The target is a bacterial ParE-like toxin domain-containing protein.

Target sequence: MKSHLTDDFFECFAKLPERIKKLARENYKLWAENPYHPSLSFKRGGKKYPAYSARVGLGWRVLGFRDEDTIVWFWIGSHSEYERMIKGL

Starting minibinder sequence: QEDFDFSYDEDGRGLVPRAPEPGSPMDVLREITKIKIKDEDADEIKEALKALKKARALRWYLLPYIRDYARKNPSLLEGIKDYLDEDEIDFLR

This is the structural model for those sequences.
């Protein structure tokens, strides 16, 4: 699966605790090898629009827009922020 | 597609920013999302959508950036509809 990482993603990423940054890098490598690895919980979160999420660690998620085999990761953050964002998607 | 993207460093670690190739869909997306959209930018939005014709995931990322402006300026929405799918048009309404 192809991926793009946006400037918005890197803005969010820069603000993460160092432990979560490390997990995000590990999970991104795992996702690139197998997007459907069970630990990632890679799934559609948006009901109306093609927003997909994956688990980074306990209480953290990454969010992207997907079409076919391409995803654009635009956000990473806490689960509570994720739930607020996904309500509009 | 050949026109990527921020991906991996030389050690195989992901999530490393890299400048997109000039003129690539990611370059187009990055440039258009840096601007604060005004009336004079309608042609630039149109050109960006043309350049993203085969890059639907990148168009979805762009849509939130133009949504408020498109809702306030119906002439923009009319001018760009031909470059969007119906669900993308729905998002802008």
């Amino acid at each position: 699966m192809k991926s793009h990482l946006t400037d918005d993603f890197f803005e969010c990423f820069a603000k993460l605790p160092e432990r979560i940054k490390k997990l995000a890098r590990e999970n991104y490598k795992l996702w690139a090898e197998n997007p459907y690895h069970p630990s990632l919980s890679f799934k559609r979160g948006g009901k109306k629009y093609p927003a997909y999420s994956a688990r980074v660690g306990l209480g953290w998620r990454v969010l992207g827009f997907r079409d076919e085999d391409t995803i654009v990761w635009f956000w990473i953050g806490s689960h509570s922020e994720y739930e607020r964002m996904i309500k509009g998607l | 597609q050949e026109d990527f993207d921020f991906s991996y460093d030389e050690d195989g670690r992901g999530l490393v920013p890299r400048a997109p190739e000039p003129g690539s869909p990611m370059d187009v997306l990055r440039e258009i999302t840096k601007i604060k959209i005004k009336d004079e930018d309608a042609d630039e939005i149109k050109e960006a959508l043309k350049a993203l014709k085969k890059a639907r995931a990148l168009r979805w990322y762009l849509l939130p950036y133009i949504r408020d402006y498109a809702r306030k300026n119906p002439s923009l929405l009319e001018g760009i509809k031909d470059y969007l799918d119906e669900d993308e048009i729905d998002f802008l309404r």

All structures and binding outcomes described here are computed predictions, not measurements.

## Candidate 1: R56K

The modeled complex suggests that R56K greatly loosens binding relative to the starting design, which remains the template, the best design so far. Arg56, in binder helix 3, forms a salt bridge with target Asp67. Lysine keeps the charge, but the candidate cannot be placed reliably on the target, so contacts do not explain the loss.

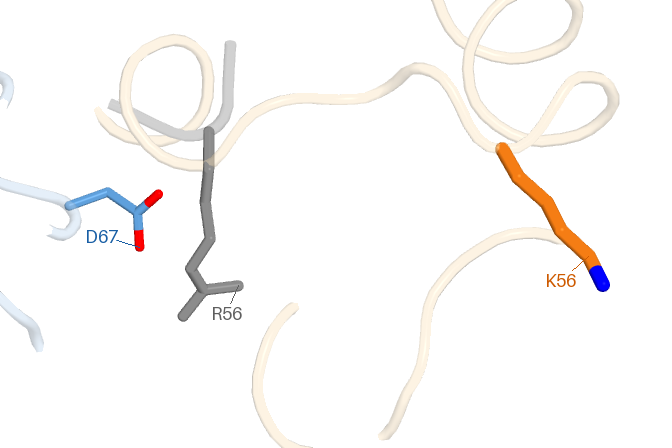
R56K overlaid on the template's pose near target Asp67, with the old side chain gray, the new one orange and the target blue. The close-ups each come from a single predicted structure, whose polar contacts are dashed; some don't hold up in repeat predictions, and the text doesn't count them.

## Candidate 2: F4Y

The F4Y candidate is predicted to bind about as strongly as the template and is not kept. Binder loop residue Phe4 has no persistent target contact, whereas tyrosine lies against target strand residues Lys2, Ser3 and His4. This added contact brings no evident benefit.

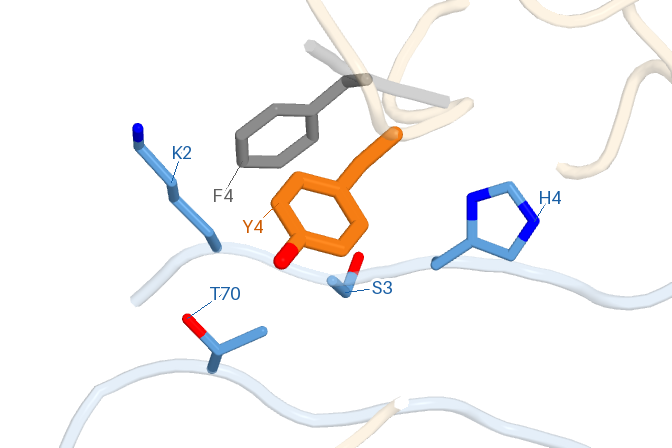
F4Y with target Lys2, Ser3, His4 and Thr70.

## Candidate 3: G14D

After G14D, the predicted affinity is lower, and the template stands. Binder Gly14 only grazes target Arg25 and Tyr28, while aspartate forms a salt bridge with target Lys21. Binder Phe4, Tyr8 and Arg13 also gain contacts, but neighboring Leu15 loses target Ala24, Arg25 and Tyr28. Replacing the flexible glycine may reshape the loop, costing more in leucine packing than the new contacts return.

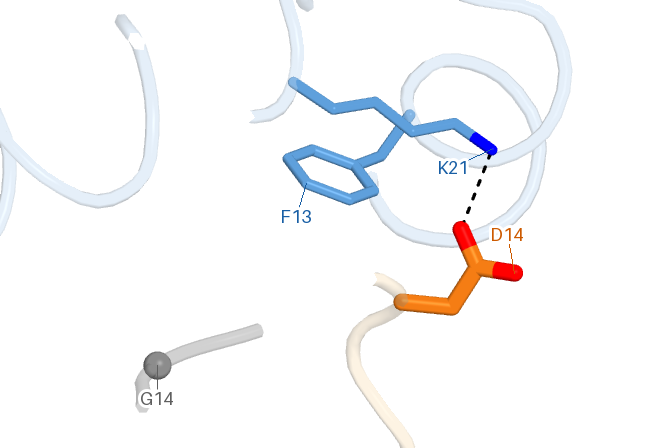
G14D with target Phe13 and Lys21, the template overlaid on the new pose.

## Candidate 4: V16A+R56Q

Modeling suggests that V16A+R56Q weakens binding sharply, and the pair is dropped. Binder loop position 16 only brushes target Phe10 with either side chain. Binder Gln56 still rests on target Asp67 but, being neutral, loses the salt bridge. The lost charge or reduced support for the loop could be responsible.

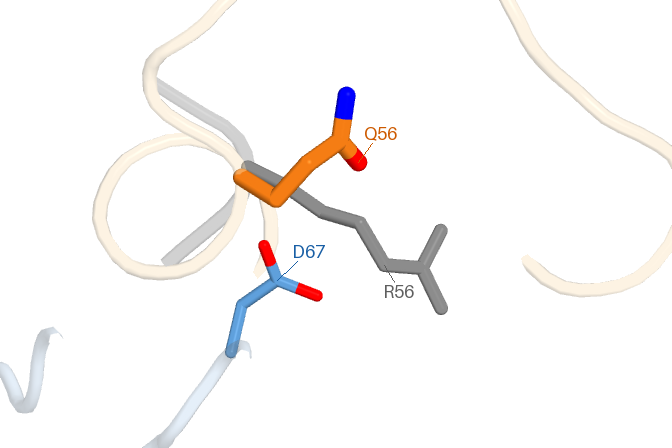
R56Q with target Asp67.

## Candidate 5: L15Y+Y61K

The L15Y+Y61K candidate is expected to bind far less strongly than the template, which is retained. Binder Leu15 ordinarily nestles among target Leu5, Phe9, Phe13, Ala24, Arg25 and Tyr28. Binder Tyr61, in helix 3, covers target Thr6, Val72 and Phe74 and hydrogen bonds to Asp8. No reliable pose emerges for the candidate, though a bulkier ring at one largely nonpolar site and a charge at the other are both plausible causes.

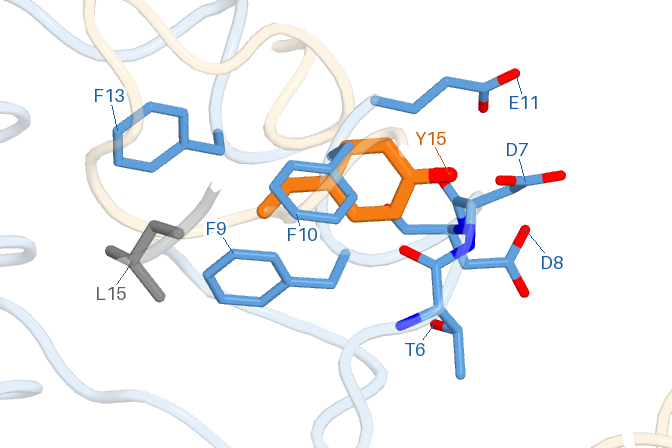
L15Y overlaid on the template's pose, with target residues including Phe9, Phe10 and Phe13.

## Candidate 6: P17I+A57V

After P17I+A57V, the computed affinity is much lower, and neither mutation is kept. Binder Ile17 meets target Phe10 as proline does. In helix 3, binder Val57 retains alanine's contacts with target Arg66 and Thr70 and adds Ile71 and Val72. The binder shifts, however: its Phe4 reaches target Phe10 and Phe13, while its Leu15 loses target Phe13, Ala24 and Arg25. Extra bulk at 57 or a less rigid loop at 17 may unseat the leucine.

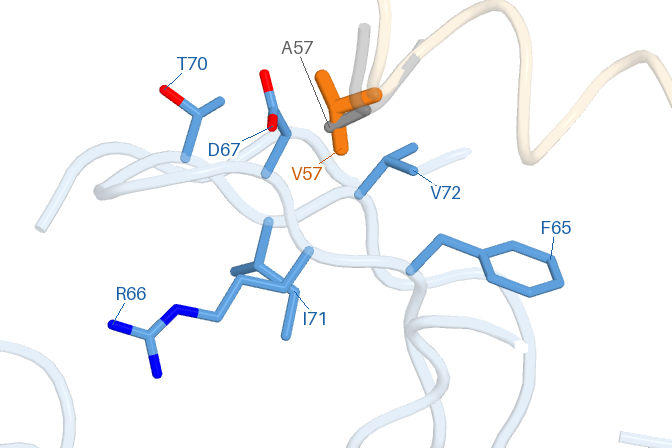
A57V with target residues including Arg66, Thr70, Ile71 and Val72.

## Candidate 7: F91M

The modeled complex suggests that F91M leaves binding essentially unchanged, so the template stays. Phe91, in binder helix 5, rests against target Tyr49, and the flexible methionine also reaches Lys48. Nearby contacts are traded: binder Arg67, for example, gains a hydrogen bond to target Tyr49, while binder Ala57 leaves target Arg66. The gains and losses appear to cancel.

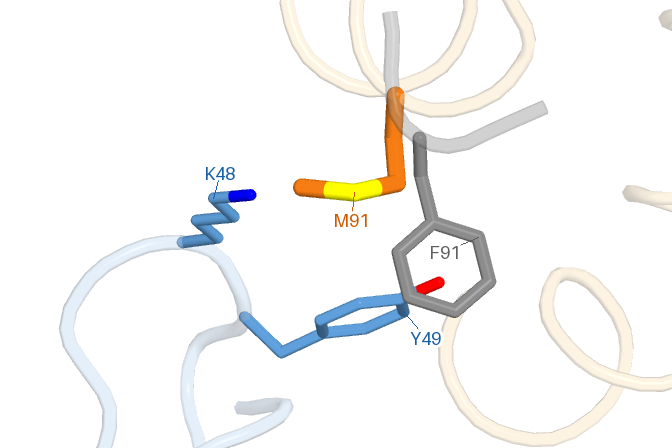
F91M with target Lys48 and Tyr49.

## Candidate 8: D3N+Y65K

The D3N+Y65K candidate is predicted to bind more strongly and becomes the template. Binder loop position 3 makes no lasting target contact before or after. In helix 3, binder Lys65 replaces tyrosine's hydrogen bond to target Asp8 with a salt bridge, and binder Pro64 gains contact with target Phe65. Charge pairing is a likely explanation, although D3N also removes a negative charge and may contribute.

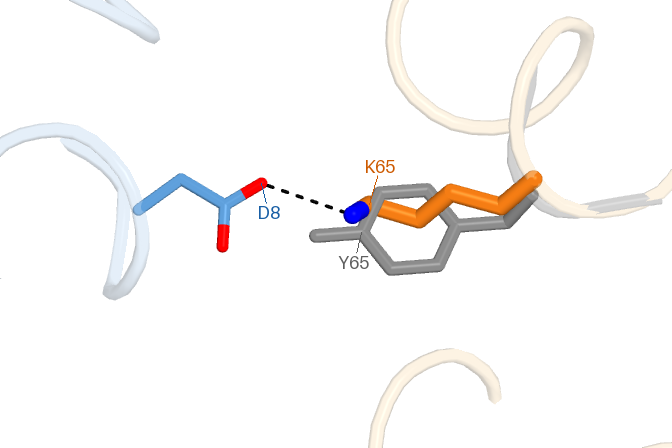
Y65K with target Asp8.

## Candidate 9: R56K

After R56K on the new template, the predicted affinity is about the same, and arginine is retained. Binder Lys56 touches target Asp67 without arginine's salt bridge. Since the same mutation is very costly in candidate 1, its effect seems to depend on the rest of the binder.

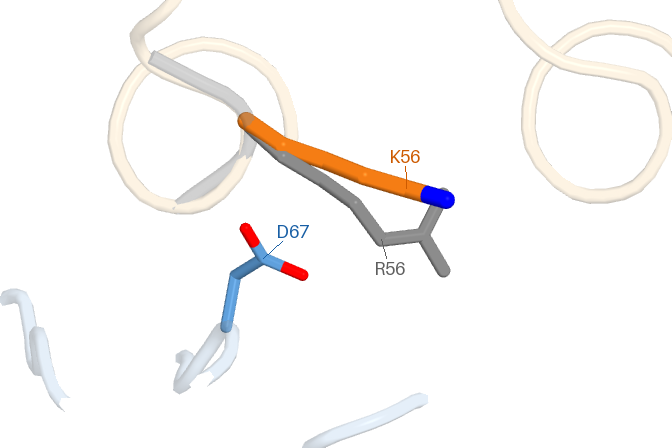
R56K with target Asp67.

## Candidate 10: V16S+K65L

Modeling suggests that V16S+K65L greatly loosens binding, and the template stands. Binder Ser16, like valine, only skims target Phe10. Binder Leu65 loses the salt bridge to target Asp8 and finds no other steady partner. The pose shifts, and binder Met26 gains contact with target Thr6. The lost charge pair is a plausible cause, but candidate 4 also replaces Val16 and fares poorly, so the loop mutation may matter too.

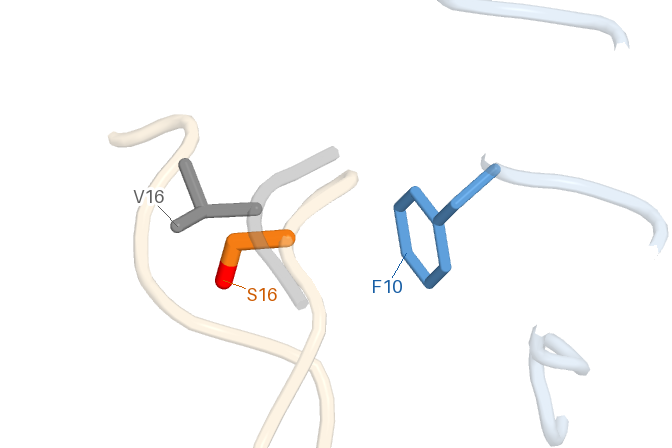
V16S with target Phe10.

## Candidate 11: P64L

The P64L candidate is predicted to bind more strongly and becomes the template. Binder Pro64 touches target Phe65, whereas leucine spans both Phe65 and Phe74 on the target's strands. The binder repositions: its Arg67 hydrogen bonds to the backbone of target Gly88, its Phe91 reaches target Leu89, and its Arg56 loses the salt bridge to target Asp67. Leucine probably covers the aromatic patch better, and removing proline may also regularize helix 3.

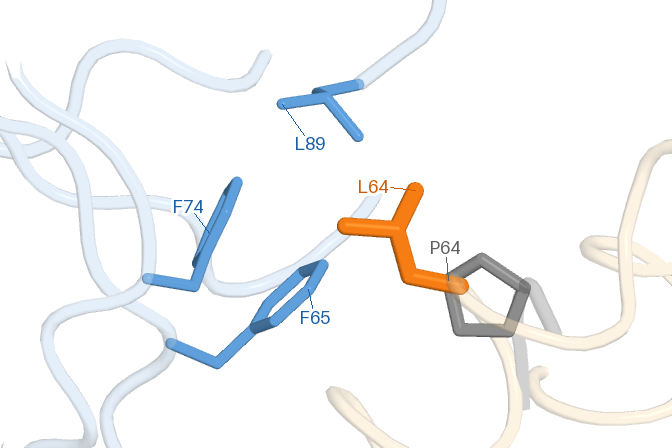
P64L with target Phe65, Phe74 and Leu89.

## Candidate 12: Y8E+Y61K

After Y8E+Y61K, the computed affinity is far lower, and the pair is discarded. In the template, binder loop residue Tyr8 leans on target Lys29, and binder Tyr61 still lies over target Val72 and Phe74 while bonding to Asp8. The candidate has no dependable pose. Both candidates containing Y61K behave this way, which suggests that the aromatic ring matters, although neither isolates the mutation.

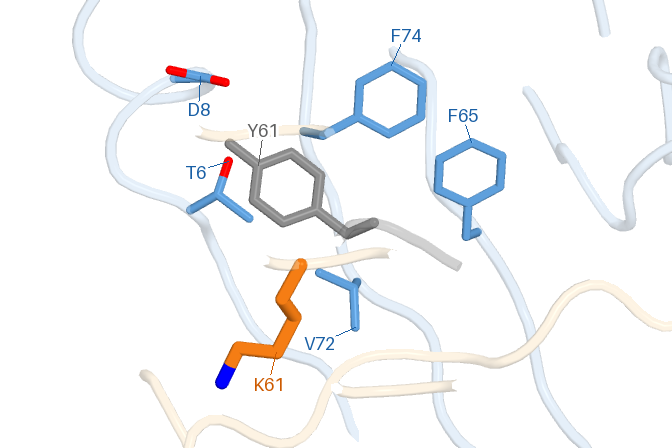
Y61K with target Thr6, Asp8, Phe65, Val72 and Phe74.

## Candidate 13: R56K

The modeled complex suggests that R56K makes little difference to binding, and the template is unchanged. Binder Arg56 now touches target Asp67 without a salt bridge, and lysine does the same, apparently leaving little to lose in the exchange.

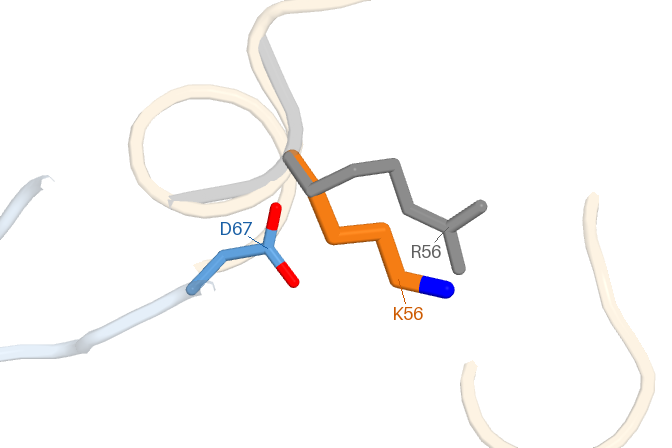
R56K with target Asp67.

## Candidate 14: Y8R+A57R

The Y8R+A57R candidate is expected to bind less strongly and is not kept. Binder Arg8 loses tyrosine's contact with target Lys29, possibly through charge repulsion. Binder Arg57 gains hydrogen bonds to target His4 and Thr70, but binder Leu58 and Tyr61 lose their packing against target His4 and Val72, respectively. As in candidate 6, a larger residue at 57 may disturb existing contacts, though again it is not tested alone.

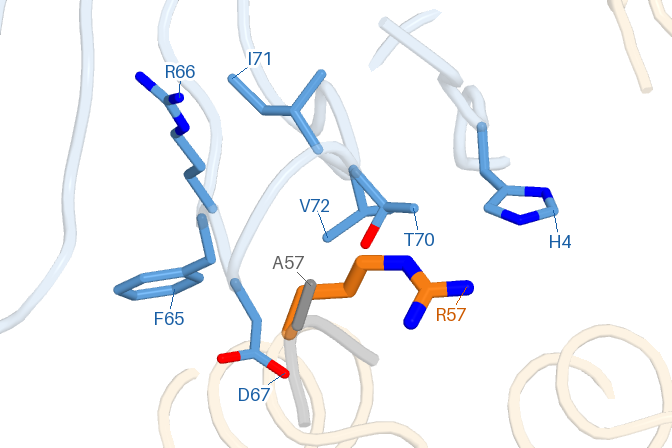
A57R with target residues including His4, Phe65, Thr70 and Val72.

## Candidate 15: L15Y+D90E

After L15Y+D90E, the predicted affinity is lower, and the template stays. Binder Tyr15 retains only Phe13 and Arg25 among leucine's target partners. In helix 5, binder Asp90 forms a salt bridge with target Lys48 and a hydrogen bond with Tyr49, whereas glutamate merely grazes Tyr49. Either replacement may be too large for its site.

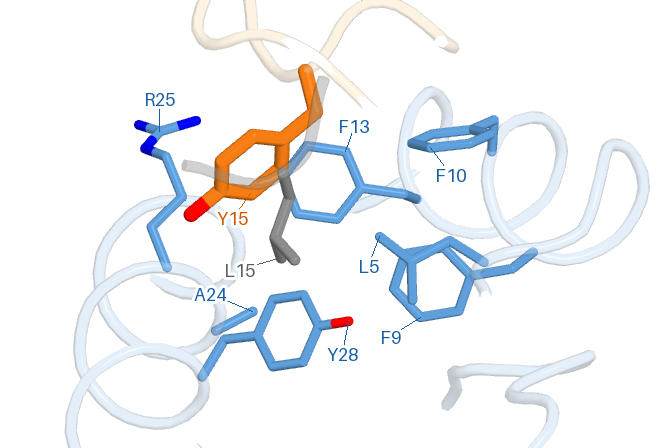
L15Y with target residues including Leu5, Phe9, Phe13, Arg25 and Tyr28.

## Candidate 16: L15I+R67D

Modeling suggests that L15I+R67D loosens binding, and neither mutation is adopted. Binder Ile15 gains target Phe10 but loses Leu5, Phe9 and Tyr28, perhaps because branching nearer the backbone fits this pocket less well. Binder Asp67, in helix 3, cannot donate arginine's hydrogen bond to the backbone of target Gly88 and loses steady contact. Both changes may contribute.

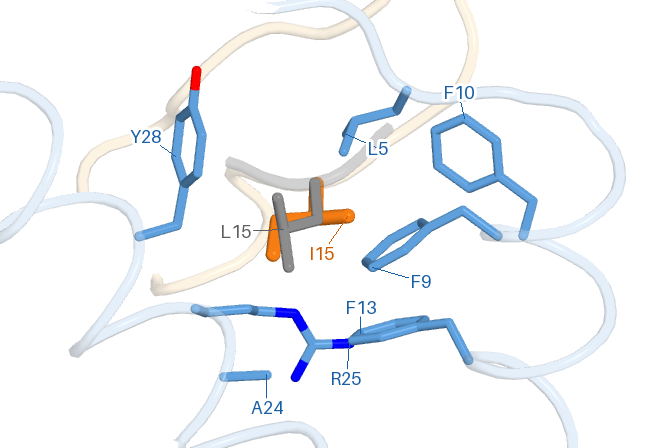
L15I with target residues including Leu5, Phe9, Phe10, Phe13 and Tyr28.

## Final design

The best design is candidate 11, which carries D3N+P64L+Y65K. It is predicted to bind far better than the starting design, and its interface is modeled with confidence.

Final sequence: QENFDFSYDEDGRGLVPRAPEPGSPMDVLREITKIKIKDEDADEIKEALKALKKARALRWYLLLKIRDYARKNPSLLEGIKDYLDEDEIDFLR

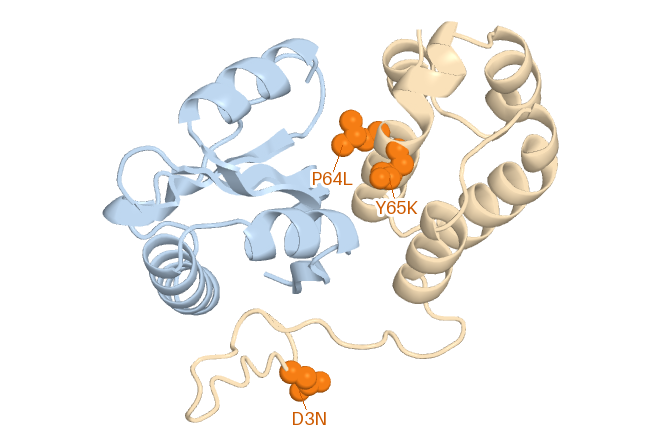
The final complex, with the target pale blue, the binder pale orange and the side chains of D3N+P64L+Y65K as orange spheres.

## What the target wants from a binder

The predictions favor a largely nonpolar face on binder helix 3, with Ala57, Leu58, Trp60, Tyr61 and Leu64 covering the target's strands around His4, Phe65, Val72 and Phe74. Leucine at 64 is the only improvement isolated by a single mutation. Binder Leu15 appears to provide a second anchor, in the pocket lined by target Phe9, Phe13 and Tyr28.

Around these patches, the predictions favor complementary polar groups: binder Lys65 against target Asp8, binder Arg30 against target Asp7, binder Asp90 against target Lys48, and binder Arg67 against the backbone of target Gly88. Binder position 56 tolerates lysine in place of arginine only in the later templates.

Changes to avoid in the binder include aspartate at 14 and, on the weaker evidence of paired mutations, lysine at 61, tyrosine or isoleucine at 15, smaller residues at 16, bulk at 57 and loss of the charge at 65. Added contacts do not appear to help when they displace the existing nonpolar packing.